Varying an antibody Fv against a GFA family protein

The target is a GFA family protein from Pseudomonadota: MTLEGGCQCGAVRYRISGRPFHLTLCHCEICRRVSGAPAVAWFSVAVAAFSILQGSPQRYRSSETATRSFCANCGTQLTFKADDLDEIDVTTCSLDSPDPMPPEDQTFVRSRLGWFQGLDRLPEHDGARTTALVTTASAALSLRDGADSAPSSI

The starting Fv, numbered sequentially along each chain, is: VH: QVQLVQSGAEVKKPGSSVKVSCKASGYTFDRLGISWVRQAPGQGLEYLGYILFNNDYTNYNDKFKGRVTITADKSTSTAYMELSSLRSEDTAVYYCARNIILLSGQLVFVWGQGTMVTVSS VL: DVVMTQSPLSLPVTLGQPASISCRSSQSLLDSLGDTQLYWFQQRPGQSPRRLIYKASTRDSGVPDRFSGSGSGTDFTLKISRVEAEDVGVYYCMQKVQANRTFGQGTKLEIK

Predicted structure:
């Protein structure tokens, strides 16, 4: 089984050449802070099954026993590695195809944000939120550089 | 308190096989892997292979290609190393070893007590 | 395979004096994740080995601070600042930069 992934900008690429295990959604405080997300999906593989194909991720010593890696150019979180264990954790969403890799459990739920369990009751938008107020100036169109991927309202 | 307890000493004839067991206690077996290392009398340490239990990933020292098989039984928290086609130079003490993460978060590396395998003609 | 060469192979030391053991690898032990995959083990007479140092310089839990590891690339050193009677035994370096781990020949430390 072979999977590939990397950071958003393409500077760091990796390959997975072994069976993933421990597919989880982690709610720990460190995962939330380093990613700026309410939780992070991870999977584990044997260290020997993880290889860097391109680039060099930057490292962050996140505890006395563990190191995280990320892309220094775009910030994508890539790995978590505890010292001298024979496994390495990889962010599921850094895979080229993450959807086939759903979490099988949740970890550190004692740190889970209280509002996390109610997310599917929130209003949903198919794309970016667009709430148009009629404006008296059309200059906003000339300032918009193309992609609706940027947030348009809060 | 984590312990690795291995099966007892064995005396074998050349050409036969030996299977050494390594039972982990006080710990869930399926979280980490086990390595196997041997030591011939008066000699140094030699790596045989390891298994990572969650996905049965194995790695073997190419010197023993085809003669070493490492397996695990999660229901009994026991790993096994089988060496086939025994020769007199396979006489050694066979060790299992693994990393353990304590509840404190500390890493320790634990060895079994060793299993003497004697291959005599 | 990565060849690990230790020196000296025999090391008589006076109690209370420092000891130093060298380990050289046939290739760099820096892995693609940025860790140096060099380990030190101690084997006391009649006992199973015990890990002392991992990642070249990090002491394992419960290892006295008189043990220290240093080095990078291909050249590594284990130092004992003041040898005690319980330090008698054989010391091994090991690489884990490749899946196929290999050990040095061992250094026998004795009190003279």
């Amino acid at each position: 089984m072979t999977l590939e992934g990397g950071c958003q900008c393409g500077a760091v690429r990796y390959r997975i050449s072994g069976r993933p295990f421990h597919l989880t959604l982690c709610h720990c405080e460190i995962c939330r802070r380093v990613s700026g997300a309410p939780a992070v999906a991870w999977f584990s593989v044997a260290v020997a099954a993880f290889s860097i194909l391109q680039g060099s991720p930057q490292r962050y010593r996140s505890s006395e026993t563990a190191t995280r890696s990320f892309c220094a150019n775009c910030g994508t979180q890539l790995t978590f590695k505890a010292d001298d264990l024979d496994e390495i954790d990889v962010t599921t969403c850094s895979l080229d195809s993450p959807d086939p890799m759903p979490p099988e459990d949740q970890t550190f739920v004692r740190s889970r944000l209280g509002w996390f369990q109610g997310l599917d009751r929130l209003p949903e938008h198919d794309g970016a939120r667009t709430t148009a107020l009629v404006t008296t100036a059309s200059a906003a169109l000339s300032l918009r550089d193309g992609a609706d991927s940027a947030p348009s309202s809060i | 308190q984590v312990q690795l307890v291995q099966s007892g000493a064995e005396v074998k004839k050349p050409g036969s096989s030996v299977k050494v067991s390594c039972k982990a206690s006080g710990y869930t077996f399926d979280r980490l892997g086990i390595s196997w290392v041997r030591q011939a009398p008066g000699q140094g340490l030699e790596y045989l292979g390891y298994i990572l239990f969650n996905n049965d990933y194995t790695n073997y020292n190419d010197k023993f290609k085809g003669r070493v098989t490492i397996t695990a039984d999660k229901s009994t928290s026991t790993a096994y190393m089988e060496l086939s086609s025994l020769r007199s130079e396979d006489t050694a003490v066979y060790y299992c070893a693994r990393n353990i993460i304590l509840l404190s978060g500390q890493l320790v590396f634990v060895w079994g007590q060793g299993t003497m395998v004697t291959v005599s003609s | 395979d990565v060849v690990m060469t230790q020196s000296p192979l025999s090391l008589p030391v006076t109690l209370g004096q420092p000891a130093s053991i060298s380990c050289r690898s046939s290739q760099s032990l820096l892995d693609s994740l940025g860790d140096t995959q060099l380990y030190w083990f101690q084997q006391r007479p009649g006992q199973s080995p015990r890990r002392l140092i991992y990642k070249a310089s990090t002491r394992d839990s419960g290892v006295p601070d008189r043990f220290s590891g240093s080095g990078s690339g291909t050249d590594f050193t284990l130092k004992i600042s003041r040898v005690e009677a319980e330090d008698v035994g054989v010391y091994y370096c090991m690489q884990k930069v490749q899946a196929n781990r290999t050990f040095g020949q061992g250094t026998k430390l004795e009190i003279k």

Every structure here, and every verdict on whether binding rises, falls or holds, is computed rather than measured.

Step 1. Problem: Does light-chain G34->R, in CDR-L1, strengthen predicted binding to the target? Solution: No, predicted binding gets weaker, and the starting design remains the parent sequence. The glycine backbone hydrogen-bonds to target R59, whereas the arginine variant cannot be placed reliably. Repulsion between the new positive charge and target R59 is a plausible cause.

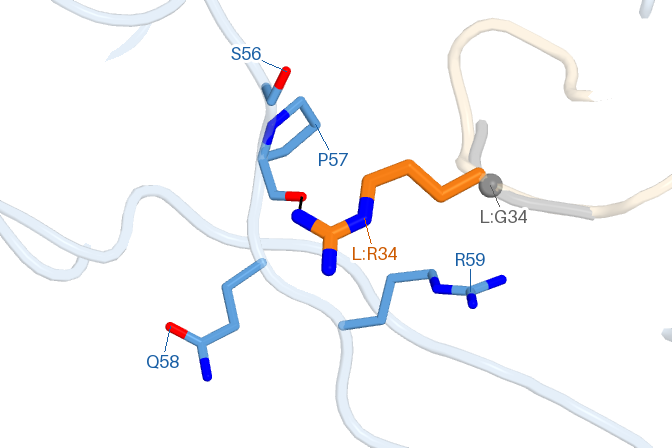
Light-chain G34->R, with the old residue in gray, the new one in orange, and target S56, P57, Q58 and R59 in blue. Only one of the repeated predictions is pictured each time, with dashes for its possible hydrogen bonds; only those that persist from model to model count as bonds in the text.

Step 2. Problem: Is modelled binding diminished in the heavy-chain F29->Y variant? Solution: No; it is predicted to be enhanced, and the replacement is carried forward. Neither phenylalanine nor tyrosine at this CDR-H1 position keeps a lasting contact with the target, so the contacts do not explain the benefit of the added hydroxyl.

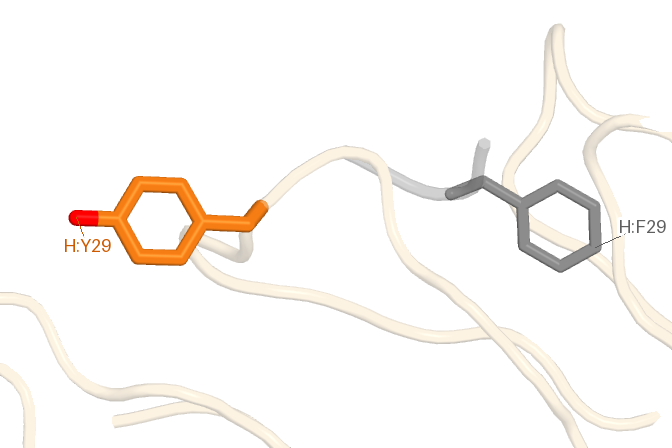
Heavy-chain F29->Y, with the old binder laid onto the new pose and no target residue near enough to draw.

Step 3. Problem: Does light-chain L33->E give better predicted affinity than the parent sequence has? Solution: No, predicted affinity is far poorer, so leucine stays. This CDR-L1 leucine rests against target F50 and I88, and its backbone hydrogen-bonds to target R59. The glutamate variant yields no trustworthy pose, probably because a carboxylate is costly to bury against such a hydrophobic patch.

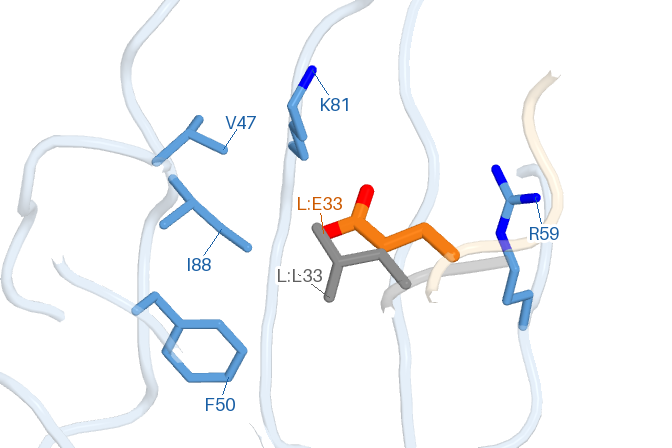
Light-chain L33->E beside target V47, F50, R59, K81 and I88.

Step 4. Problem: After heavy-chain Y50->E, in CDR-H2, does computed binding go down? Solution: Yes, computed binding goes down sharply, and tyrosine is retained. In the parent sequence the tyrosine lies against target D86. The variant's position on the target is uncertain, but an acid placed next to that aspartate would likely be repelled.

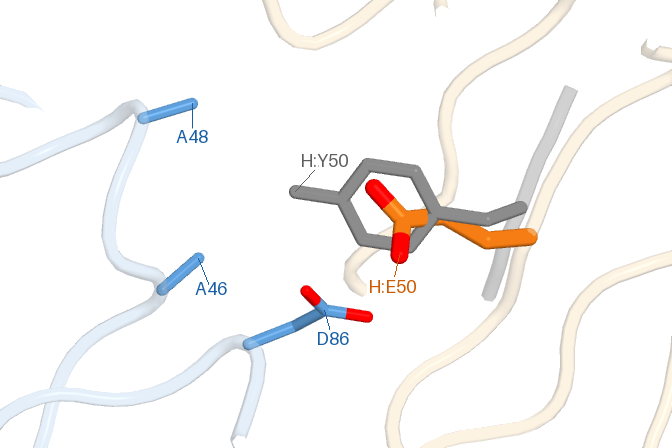
Heavy-chain Y50->E with target A46, A48 and D86.

Step 5. Problem: Is light-chain A99->E, in CDR-L3, expected to strengthen binding? Solution: Yes, it strengthens predicted binding and joins the parent sequence. Alanine only grazes target A48, while the longer glutamate settles against it, which may account for the gain. Elsewhere, light-chain Y54 gains a hydrogen bond to target D83, heavy-chain D30 loses its bond to target H22, and heavy-chain Y57 leaves target A48.

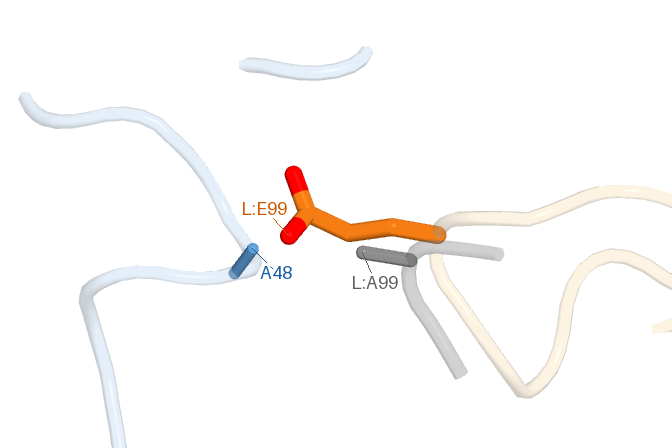
Light-chain A99->E next to target A48.

Step 6. Problem: Is predicted binding diminished in the heavy-chain I100->T variant? Solution: No; it is greatly enhanced in the model, and this variant becomes the parent sequence. The CDR-H3 isoleucine has no persistent target contact, and threonine merely brushes target L85. Meanwhile heavy-chain D30 gains packing and a hydrogen bond with target H22, heavy-chain N54 gains a backbone hydrogen bond to target R19, and light-chain Y54 loses its bond to target D83. The smaller, polar residue may act indirectly, by changing how the loops sit.

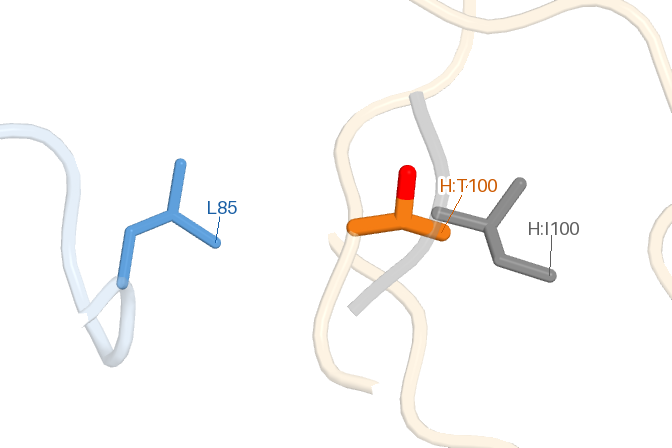
Heavy-chain I100->T near target L85.

Step 7. Problem: Does heavy-chain R31->E give better computed affinity than the parent sequence has? Solution: No, computed affinity is much poorer, and arginine is kept. This CDR-H1 arginine leans on target L85 and E87 and forms salt bridges with target E87 and D89. Glutamate holds no stable contact, and the bonds just gained by heavy-chain D30 and N54 disappear, although heavy-chain L32 now meets target L85 and E87. This acidic patch appears to favor a positive partner.

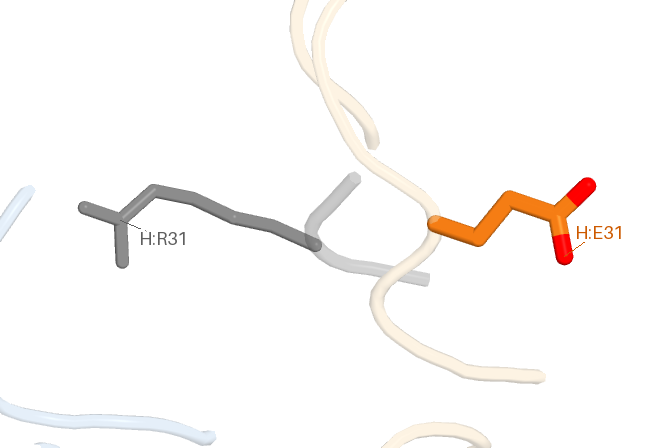
Heavy-chain R31->E, with the old binder overlaid on the new pose and no target residue within drawing range.

Step 8. Problem: After heavy-chain N99->D, in CDR-H3, does modelled binding go down? Solution: Yes, modelled binding falls steeply, so asparagine stays. Asparagine hydrogen-bonds to target D86 and the backbone of target D84. Aspartate preserves the packing against target D84 and L85 but loses those bonds and puts a negative charge beside target D84. Since the shapes are nearly identical, charge and the missing amide donor are the likely causes.

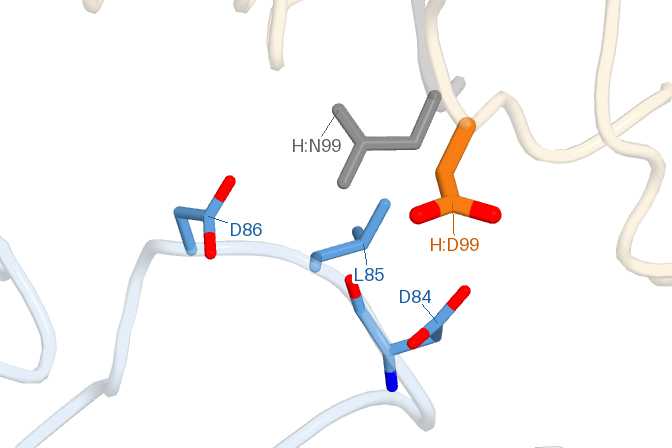
Heavy-chain N99->D with target D84, L85 and D86.

Step 9. Problem: Does heavy-chain N54->Y, in CDR-H2, strengthen predicted binding? Solution: No, predicted binding weakens, and the replacement is dropped. Both residues sit against target F21 and H22, but tyrosine lacks the asparagine's hydrogen bond to target H22 and its backbone bond to target R19. Heavy-chain D30 also loses its bond to that histidine. The ring apparently cannot make up for these polar contacts.

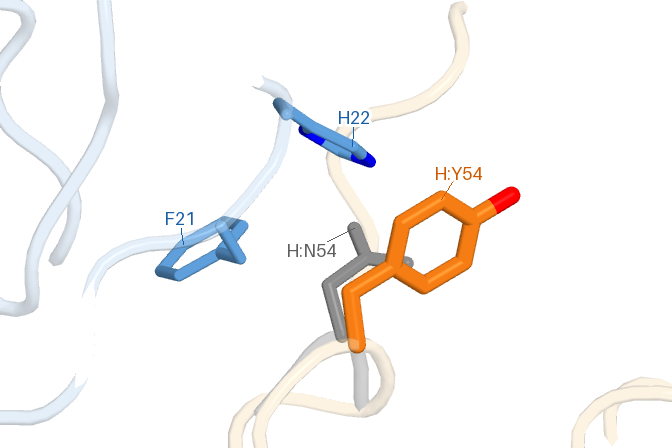
Heavy-chain N54->Y beside target F21 and H22.

Step 10. Problem: Is computed binding diminished in the heavy-chain D30->I variant? Solution: Yes, it is predicted to be diminished, so aspartate remains. This CDR-H1 aspartate lies against target H22 and hydrogen-bonds to it, while isoleucine makes only glancing contact. Heavy-chain N54 also trades its backbone bond to target R19 for a hydrogen bond to target E87. The histidine seems to prefer a compact polar partner.

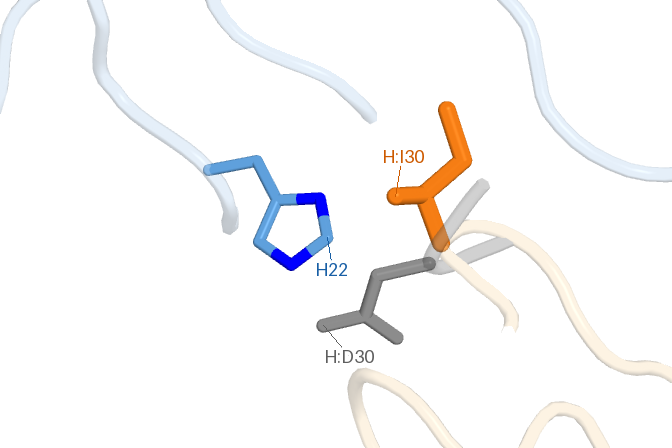
Heavy-chain D30->I near target H22.

Step 11. Problem: Does heavy-chain N55->Y give better modelled affinity than the parent sequence has? Solution: No, modelled affinity is far poorer, and asparagine is retained. Tyrosine at this CDR-H2 position still touches target F21 but gives up the hydrogen bonds to target R19. Heavy-chain D30 also parts from target H22, and heavy-chain R31 from target L85. The bulky ring may be shifting the neighboring loops.

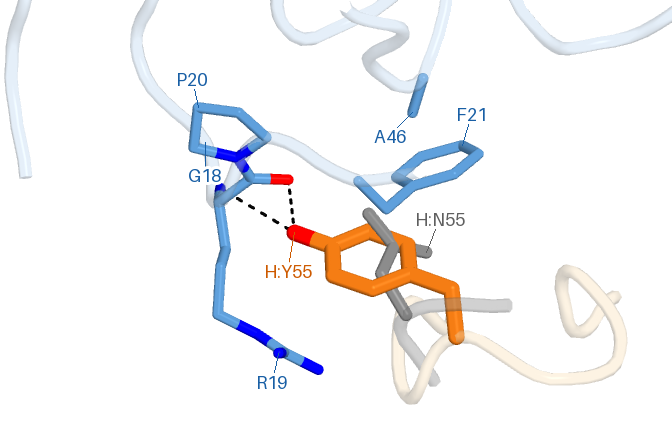
Heavy-chain N55->Y with target G18, R19, P20, F21 and A46.

Step 12. Problem: After light-chain G34->E, does predicted binding go down? Solution: No, predicted binding stays about level, and the parent sequence keeps glycine. Glutamate preserves the backbone hydrogen bond to target R59 and adds packing against it, without a salt bridge. There seems to be room for a side chain, which suggests that charge, more than size, hurts the arginine in step 1.

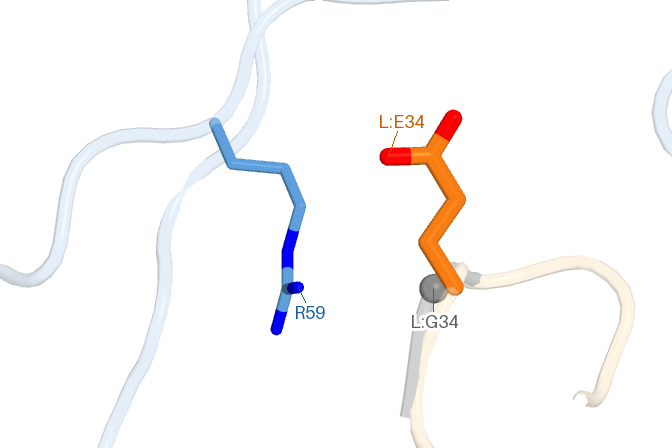
Light-chain G34->E next to target R59.

Step 13. Problem: Is light-chain K96->T, in CDR-L3, expected to strengthen binding? Solution: No, predicted binding gets much weaker, so lysine stays. Lysine forms salt bridges with target D84 and D86 and hydrogen-bonds to the backbone of target D84. Threonine makes no sustained contact, presumably because it lacks both the reach and the charge to engage this acidic loop.

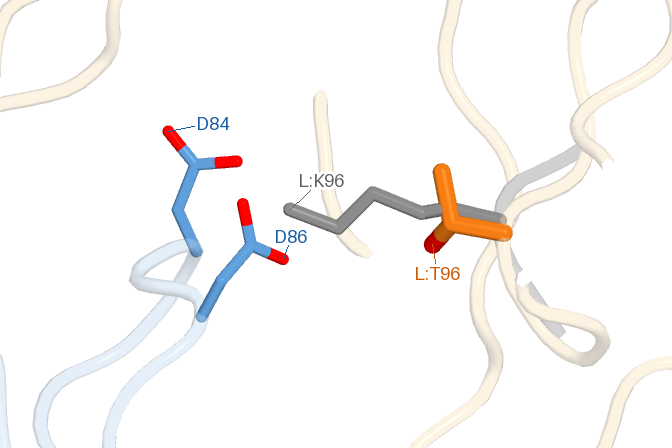
Light-chain K96->T with target D84 and D86.

Step 14. Problem: Is modelled binding diminished in the heavy-chain N55->S variant? Solution: No, modelled binding is essentially undiminished, though the replacement is not adopted. Serine keeps the contact with target F21 and the bond from its own backbone to target R19, losing only the asparagine's bond to that residue's backbone. That bond therefore looks dispensable, supporting bulk as the trouble in step 11.

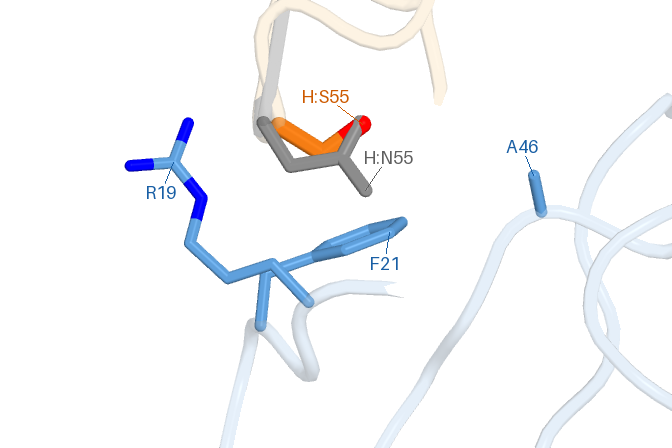
Heavy-chain N55->S beside target R19, F21 and A46.

Step 15. Problem: Does heavy-chain D30->Y give better predicted affinity than the parent sequence has? Solution: No, predicted affinity is poorer, and aspartate is kept. Tyrosine scarcely meets target H22 and loses the hydrogen bond to it, while heavy-chain N54 again switches from target R19 to E87. The resemblance to step 10 suggests that losing the carboxylate matters more than which of these residues replaces it.

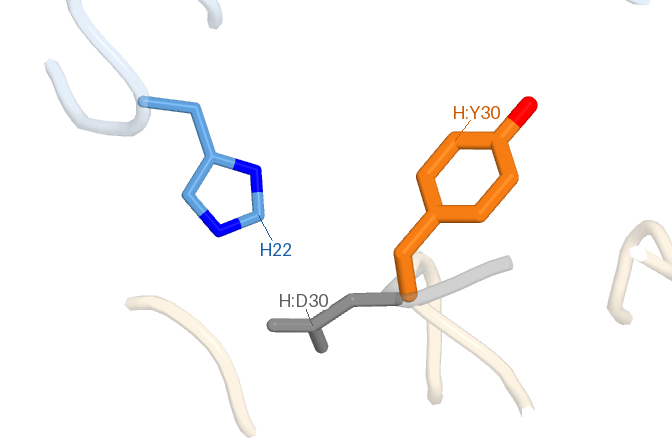
Heavy-chain D30->Y near target H22.

The best design overall carries heavy-chain F29->Y, heavy-chain I100->T and light-chain A99->E. It is predicted to bind far better than the start, with a confidently modelled interface. Its sequence is: VH: QVQLVQSGAEVKKPGSSVKVSCKASGYTYDRLGISWVRQAPGQGLEYLGYILFNNDYTNYNDKFKGRVTITADKSTSTAYMELSSLRSEDTAVYYCARNTILLSGQLVFVWGQGTMVTVSS VL: DVVMTQSPLSLPVTLGQPASISCRSSQSLLDSLGDTQLYWFQQRPGQSPRRLIYKASTRDSGVPDRFSGSGSGTDFTLKISRVEAEDVGVYYCMQKVQENRTFGQGTKLEIK

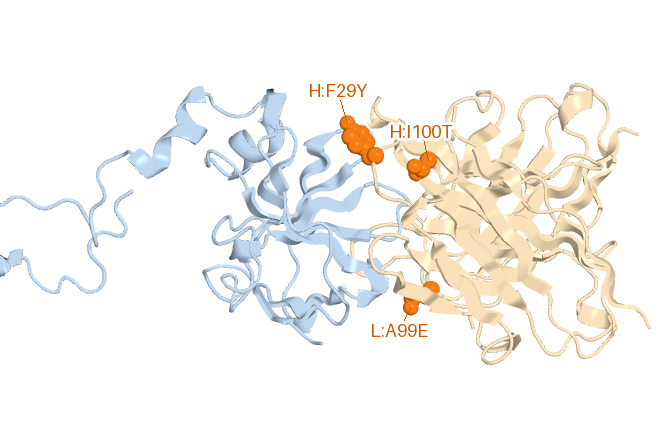
The whole final complex, with the target in pale blue, the binder in pale orange and the side chains that differ from the start as orange spheres.

The predictions favor a binder that meets the target's acidic stretch, D83 to D89, with positive charges and hydrogen-bond donors. Light-chain K96 and heavy-chain R31 supply long basic side chains, heavy-chain N99 a neutral amide, and heavy-chain Y50 an uncharged ring. Light-chain R51, K55 and R101 add modelled salt bridges, though no step tests them.

Elsewhere, the predictions favor a hydrophobic leucine at light-chain 33, against target F50 and I88. Around target R19, F21 and H22 they favor compact polar residues: heavy-chain D30, heavy-chain N54, and asparagine or serine at heavy-chain 55. Light-chain E99 reaches target A48, while heavy-chain Y29 and T100 are preferred despite little or no direct contact.

The changes to avoid, by these predictions, are acids at heavy-chain 31, 50 and 99 or light-chain 33, a short neutral residue at light-chain 96, arginine at light-chain 34, and bulky replacements at heavy-chain 30, 54 and 55.